The binder covers a surface of the aspartate carbamoyltransferase regulatory chain, from unclassified Lachnospiraceae, made of exposed strands, short helices and neighbouring loops. It is an 80-residue minibinder that lays one strand and two helices against this surface. All structures and binding effects here are computed, not measured in a laboratory.

Target sequence: MEKKDILKVECDIDMLDLDVLAFIDHNITVNVIKDGEIVSKKELFLPREIKNVIRCKNPRCITSVEQELPHIFVLADEKKEIYRCKYCEEKYSGHF

Starting binder: QKQEEEEKIPKKGKNEVIVIESSDFKKFGERLEKFIKILLEMIEKPGLSNSEERKEYYKKIEQIEIIIKAIKKEKKEKKQ

## Mutant 1: positions 16 and 23

If the binder takes on lysine in place of Glu16 and asparagine in place of Ser23, its engagement with the target will likely be preserved. Lys16 removes a like-charge pairing with the target's Asp12 and bonds backbone to backbone with Cys11, but gives up contacts with Ile13 and Lys34. Asn23 adds a hydrogen bond to the target's Glu2. These trades may cancel, and the starting design remains the running best.

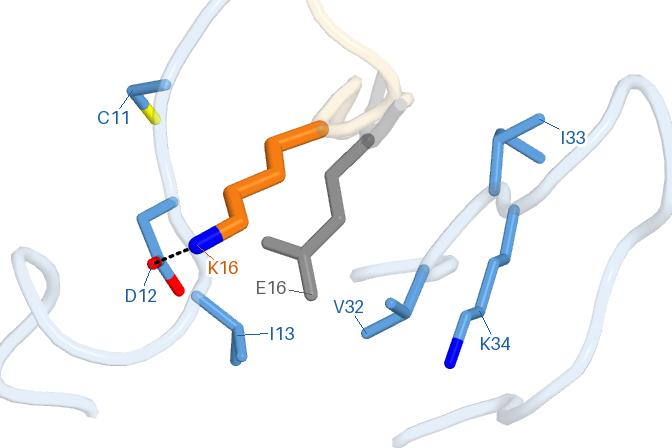
Lysine (orange) in place of Glu16 (gray), with target residues in blue, including Cys11, Asp12 and Lys34. In every panel, a dashed line is a polar contact in that particular model; a bond that most other predictions lack is treated as absent in the text.

## Mutant 2: positions 22 and 25

The mutant with glutamate in place of Ser22 and tryptophan in place of Phe25 is predicted to perform worse than the running best. Trp25 keeps the old ring's contacts with the target's Asp5, Ile6 and Leu7. Glu22, on the binder's strand, brings negative charge close to the target's Asp25, so repulsion is a plausible cause. Neither mutation is kept.

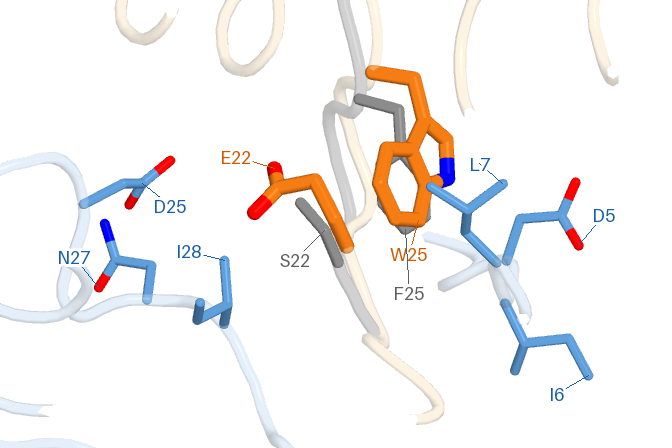
Glutamate in place of Ser22 and tryptophan in place of Phe25, with target Asp5, Leu7 and Asp25.

## Mutant 3: positions 22 and 25

In silico, affinity with alanine in place of Ser22 and methionine in place of Phe25 is on par with the running best, which stands. Ala22 retains the backbone bond to the target's Asp5, and Met25 covers the same residues as phenylalanine. Neither the hydroxyl nor the aromatic ring appears essential.

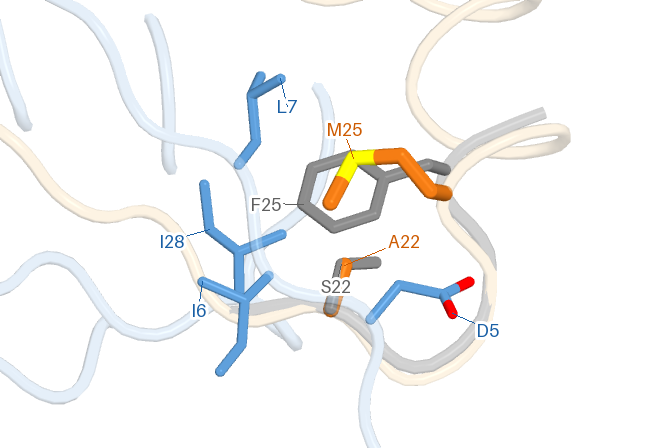
Alanine in place of Ser22 and methionine in place of Phe25, with target Asp5, Ile6 and Leu7.

## Mutant 4: positions 38 and 57

With alanine in place of Ile38 and serine in place of Tyr57, the binder is expected to bind about as strongly as before. The old side chains, one on each helix, only graze the target, near its Phe96 and Asn52 respectively, which may be why trimming them costs little. The running best is unchanged.

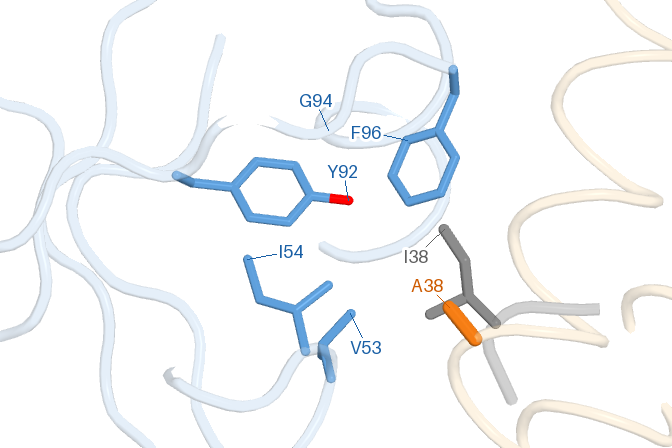
Alanine in place of Ile38, with target Ile54, Tyr92 and Phe96.

## Mutant 5: positions 5 and 70

If the binder takes on lysine in place of Glu5 and serine in place of Ala70, its engagement will likely be enhanced. Loop position 5 makes no lasting contact either way, and Ser70 rests on the target's Leu7 as alanine does. Elsewhere, binder Glu21 gains a salt bridge to target Lys41, but the mutated residues' own contacts do not explain the improvement. This becomes the running best.

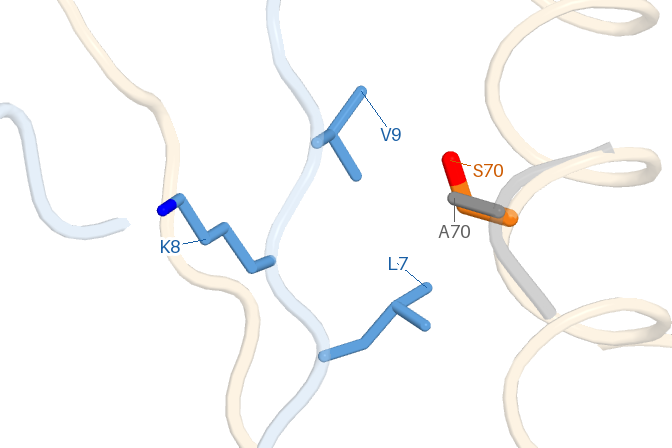
Serine in place of Ala70, with target Leu7, Lys8 and Val9.

## Mutant 6: positions 14 and 42

The mutant with arginine in place of Lys14 and leucine in place of Met42 is predicted to perform on par with the running best. Loop position 14 stays free of the target. On the first helix, Leu42 still meets the target's Arg55 but no longer reaches Ile54, an apparently tolerable loss. Neither mutation is carried forward.

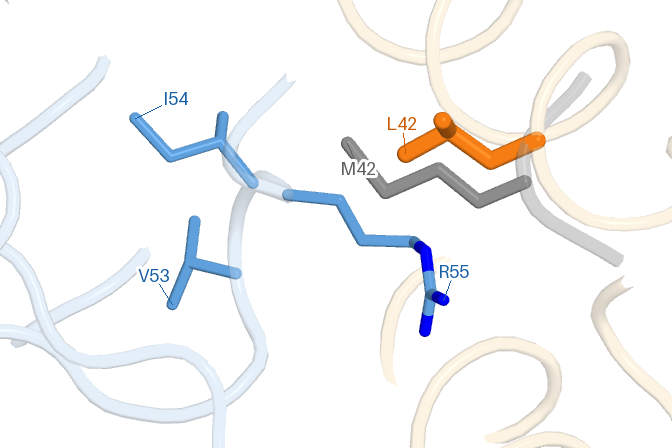
Leucine in place of Met42, with target Ile54 and Arg55.

## Mutant 7: positions 34 and 70

In silico, affinity declines with asparagine in place of Lys34 and alanine in place of Ser70. The shorter Asn34 still touches the target's Phe96 but loses lysine's packing and backbone hydrogen bond at His95. Restoring Ala70 keeps the contact with target Leu7, while the binder's Glu21 loses its salt bridge. Either mutation could be responsible, and both are dropped.

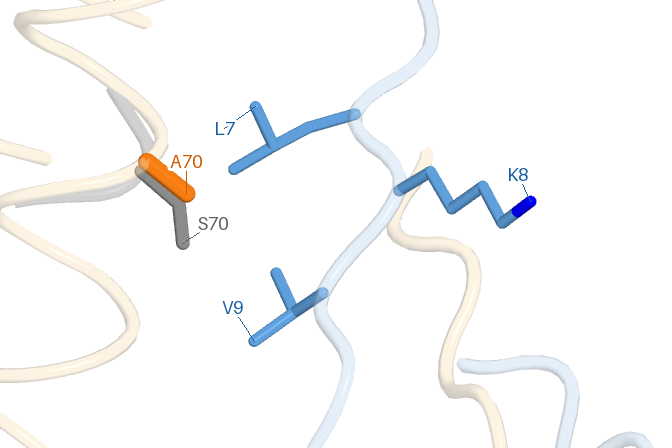
Alanine in place of Ser70, with target Leu7, Lys8 and Val9.

## Mutant 8: positions 16 and 20

With valine in place of Glu16 and aspartate in place of Ile20, the binder is expected to bind more weakly. Ile20 pairs with the backbone of the target's Leu7 and packs against Val9 and Ile28. In the mutant, Asp20 pairs with target Asp5 and Val16 with target Val9, so the strand has slipped out of register. A charge probably suits isoleucine's greasy site poorly. The running best stands.

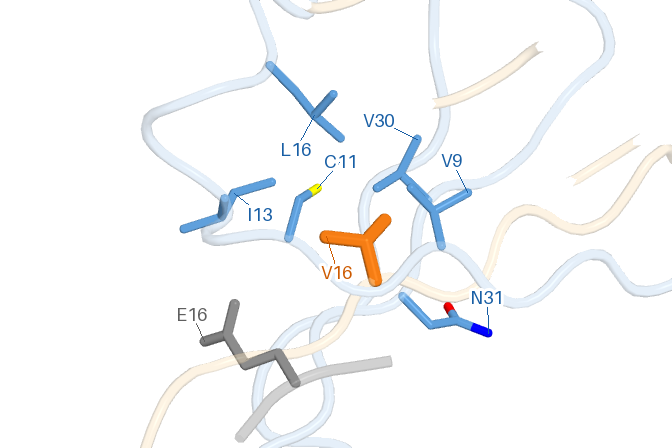
Valine in place of Glu16, with the old binder laid onto the new pose, beside target Val9 and Leu16.

## Mutant 9: positions 15 and 67

If the binder takes on lysine in place of Asn15 and tryptophan in place of Ile67, its engagement will likely be impaired. Lys15 picks up the target's Cys11, and Trp67, on the second helix, reaches Leu16 as well as Leu21. However, binder Ile18 and Ile20 lose hydrophobic contacts, suggesting that the large ring may crowd the strand. Both mutations are set aside.

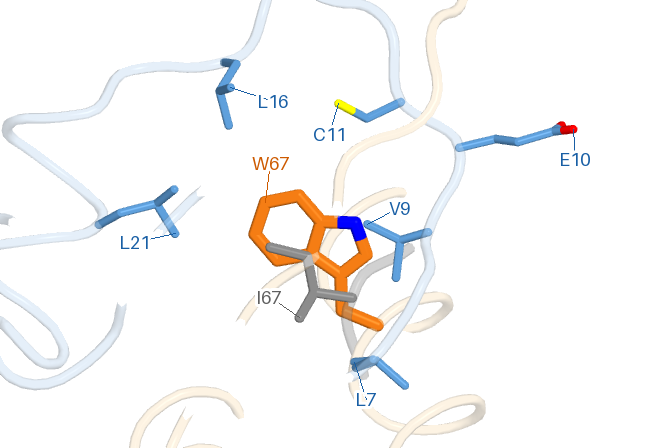
Tryptophan in place of Ile67, with target Val9, Leu16 and Leu21.

## Mutant 10: positions 19 and 63

The mutant with tryptophan in place of Val19 and tryptophan in place of Gln63 is predicted to match the running best, which stays. Trp19 preserves the strand's bonds to the target's Asn31 and adds packing on Lys8. Trp63 exchanges a hydrogen bond to the backbone of target Asp17 for wider contact, including Met15, Val20 and Leu21. Both rings fit, though packing lost elsewhere may offset any benefit.

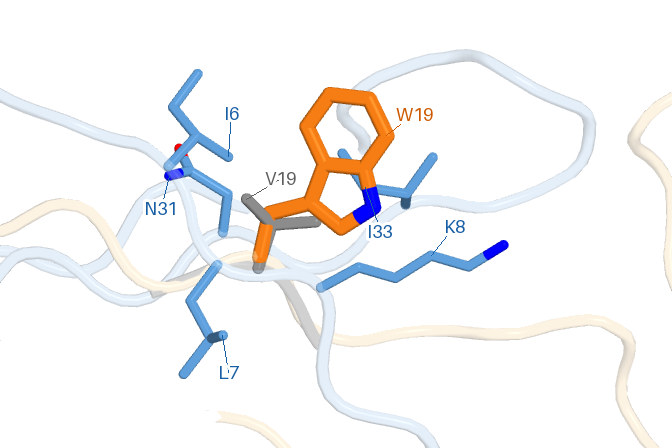
Tryptophan in place of Val19, with target Ile6, Lys8, Asn31 and Ile33.

## Mutant 11: positions 31 and 67

In silico, affinity falls steeply with glutamine in place of Arg31 and lysine in place of Ile67. No reliable binding arrangement emerges, so the new contacts cannot be read. In the running best, Arg31 bonds to the backbone of the target's Ile24 and lies against Phe96, while Ile67 covers Leu21. Shortening the first or putting charge at the second could each be costly. Both are discarded.

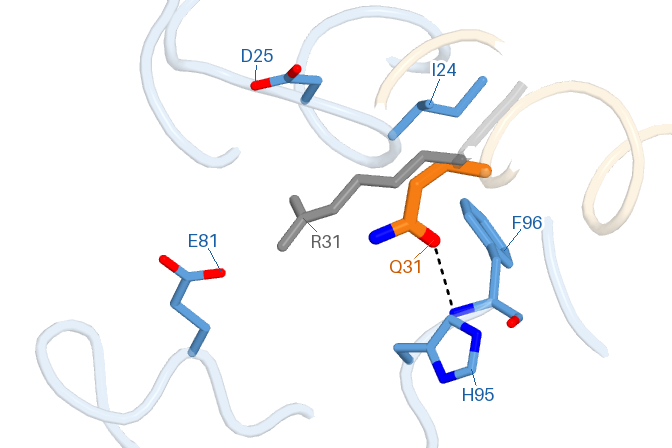
Glutamine in place of Arg31, with target Ile24, Glu81 and Phe96.

## Mutant 12: positions 12 and 57

With arginine in place of Lys12 and aspartate in place of Tyr57, the binder is expected to bind more strongly. Arg12 only brushes the target's Asp12. Where tyrosine skims a target loop, Asp57 forms a salt bridge with its Arg55, taking over from binder Glu53. That pairing is the likelier contributor, though it is not tested alone. This becomes the running best.

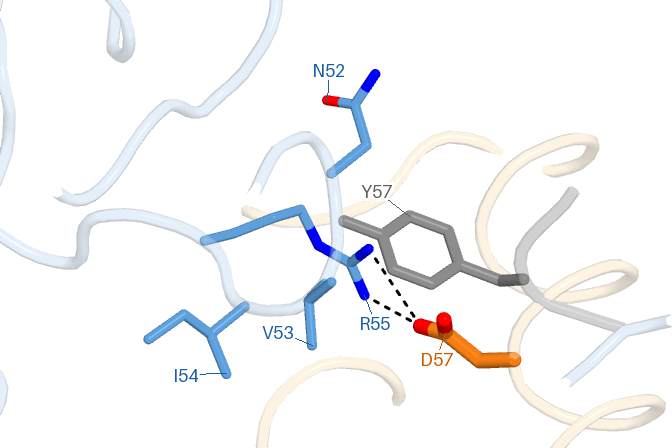
Aspartate in place of Tyr57, with target Asn52 and Arg55.

## Mutant 13: positions 16 and 35

If the binder takes on valine in place of Glu16 and valine in place of Phe35, its engagement will likely be impaired. Val16 keeps its contacts with the target's Val32 and Lys34 and adds Cys11 and Ile13. Val35, on the first helix, retains the target's Ile24 and Phe96 but loses Val20, Phe23 and Val53, probably leaving a hydrophobic pocket underfilled. Neither is kept.

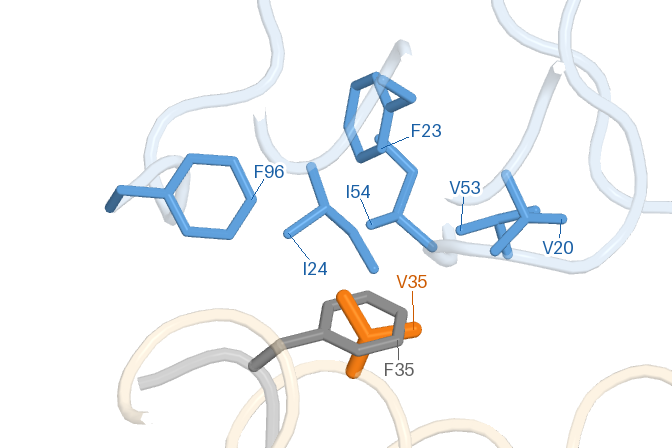
Valine in place of Phe35, with target Val20, Phe23, Ile24, Val53 and Phe96.

## Mutant 14: positions 31 and 57

The mutant with lysine in place of Arg31 and tyrosine in place of Asp57 is predicted to perform worse than the running best. Lys31 forms a salt bridge with the target's Asp25, but lacks arginine's bridge to Glu81 and its bond to the Ile24 backbone. Tyr57 trades the bridge to target Arg55 for contact with Asn52. Either exchange may matter, and both are dropped.

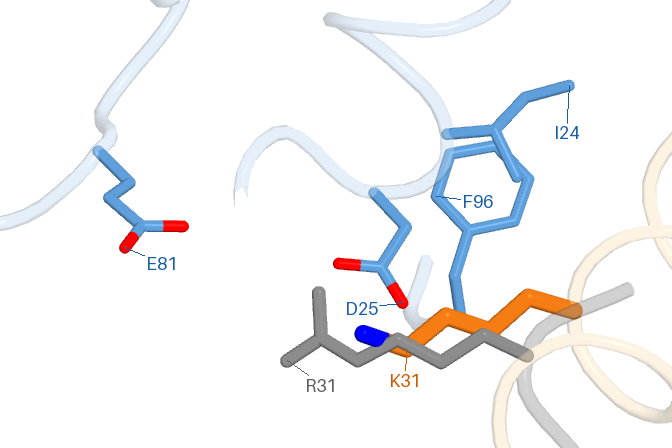
Lysine in place of Arg31, with target Ile24, Asp25 and Glu81.

## Mutant 15: positions 60 and 78

In silico, affinity declines with isoleucine in place of Lys60 and tyrosine in place of Lys78. On the second helix, Lys60 lies against the target's Leu16 and Lys78 forms a salt bridge with its Asp5. Neither replacement holds a contact, suggesting that lysine's reach and charge are useful here. The running best stands.

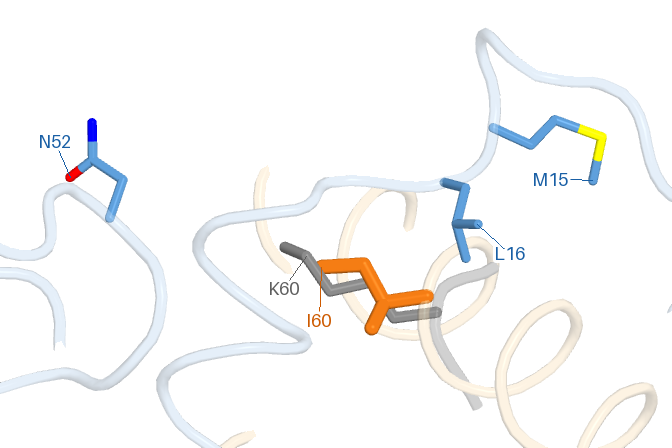
Isoleucine in place of Lys60, with target Met15, Leu16 and Asn52.

## Mutant 16: positions 18 and 63

With valine in place of Ile18 and methionine in place of Gln63, the binder is expected to bind more strongly. Val18 keeps its backbone pairing with the target's Val9 and exchanges packing on Val32 for Leu16. Met63 gives up hydrogen bonds to the target's Asp14 and Met15 and spreads onto Asp17, Val20 and Leu21. Tryptophan covers the same patch in mutant 10 without a gain, so methionine's flexibility or the smaller Val18 may matter. This becomes the running best.

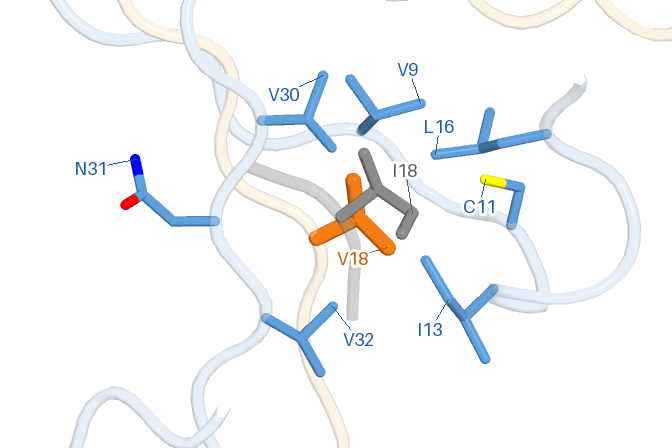
Valine in place of Ile18, with target Val9, Ile13, Leu16 and Val32.

## Mutant 17: positions 18 and 28

If the binder takes on phenylalanine in place of Val18 and arginine in place of Phe28, its engagement will likely be severely impaired. Phe18 reaches the target's Cys11, Val30 and Val32, but neighbouring strand contacts disappear, perhaps through crowding. Arg28 gains a salt bridge to the target's Asp25 while abandoning Ile24 and Ile28, probably a poor exchange for hydrophobic cover. Neither is kept.

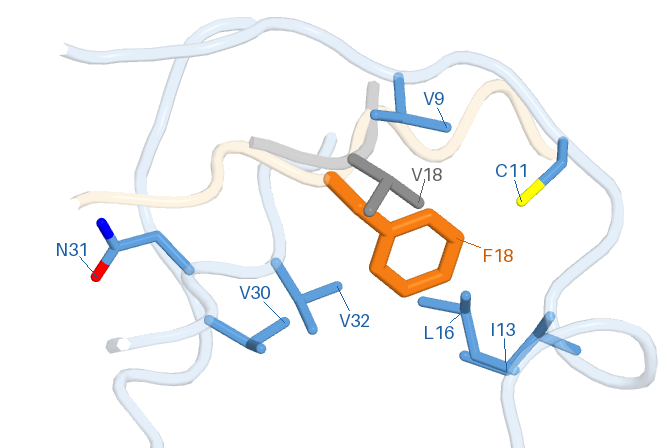
Phenylalanine in place of Val18, with target Val9, Cys11, Val30 and Val32.

## The final design

The best design overall is mutant 16, which carries Lys5, Arg12, Val18, Asp57, Met63 and Ser70. It is predicted to bind far better than the starting design, with a confidently modelled interface.

Final binder: QKQEKEEKIPKRGKNEVVVIESSDFKKFGERLEKFIKILLEMIEKPGLSNSEERKEDYKKIEMIEIIIKSIKKEKKEKKQ

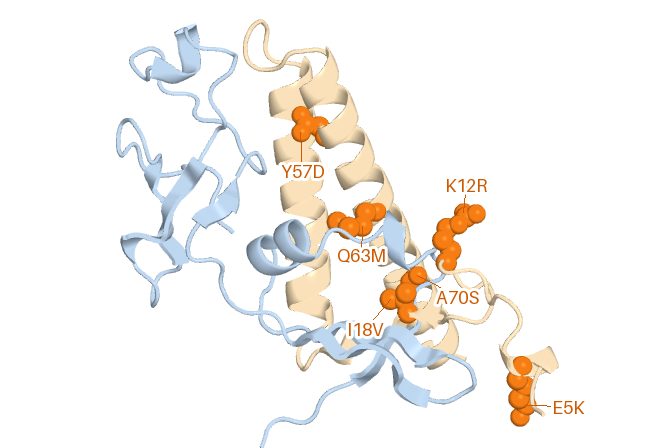
The final complex, with the target pale blue, the binder pale orange and side chains that differ from the start as orange spheres.

## What this target wants

The predictions favor a strand, binder residues 17 to 22, that pairs with the target's backbone on both sides: Asp5, Leu7 and Val9 along one edge, and Thr29, Asn31 and Ile33 along the other. Positions 18 and 20 suit modest, branched hydrophobic side chains, whereas position 19 tolerates bulk.

On the binder's helices, they favor phenylalanine at 28 and 35, isoleucine at 67 and methionine at 63, covering the hydrophobic patch around the target's Val20, Leu21 and Ile24. Position 25 accepts phenylalanine or methionine, and serine at 70 accompanies a predicted gain. The favored charged residues are binder Arg31 for the target's Ile24 backbone and Glu81, binder Asp57 for target Arg55, and the binder's lysines at 34, 60 and 78.

The predictions disfavor charge at binder positions 20, 28 and 67, an acid at 22, large rings at 18 and 67, and a small side chain at 35. Because every mutant carries two mutations, these preferences for single positions remain inferences.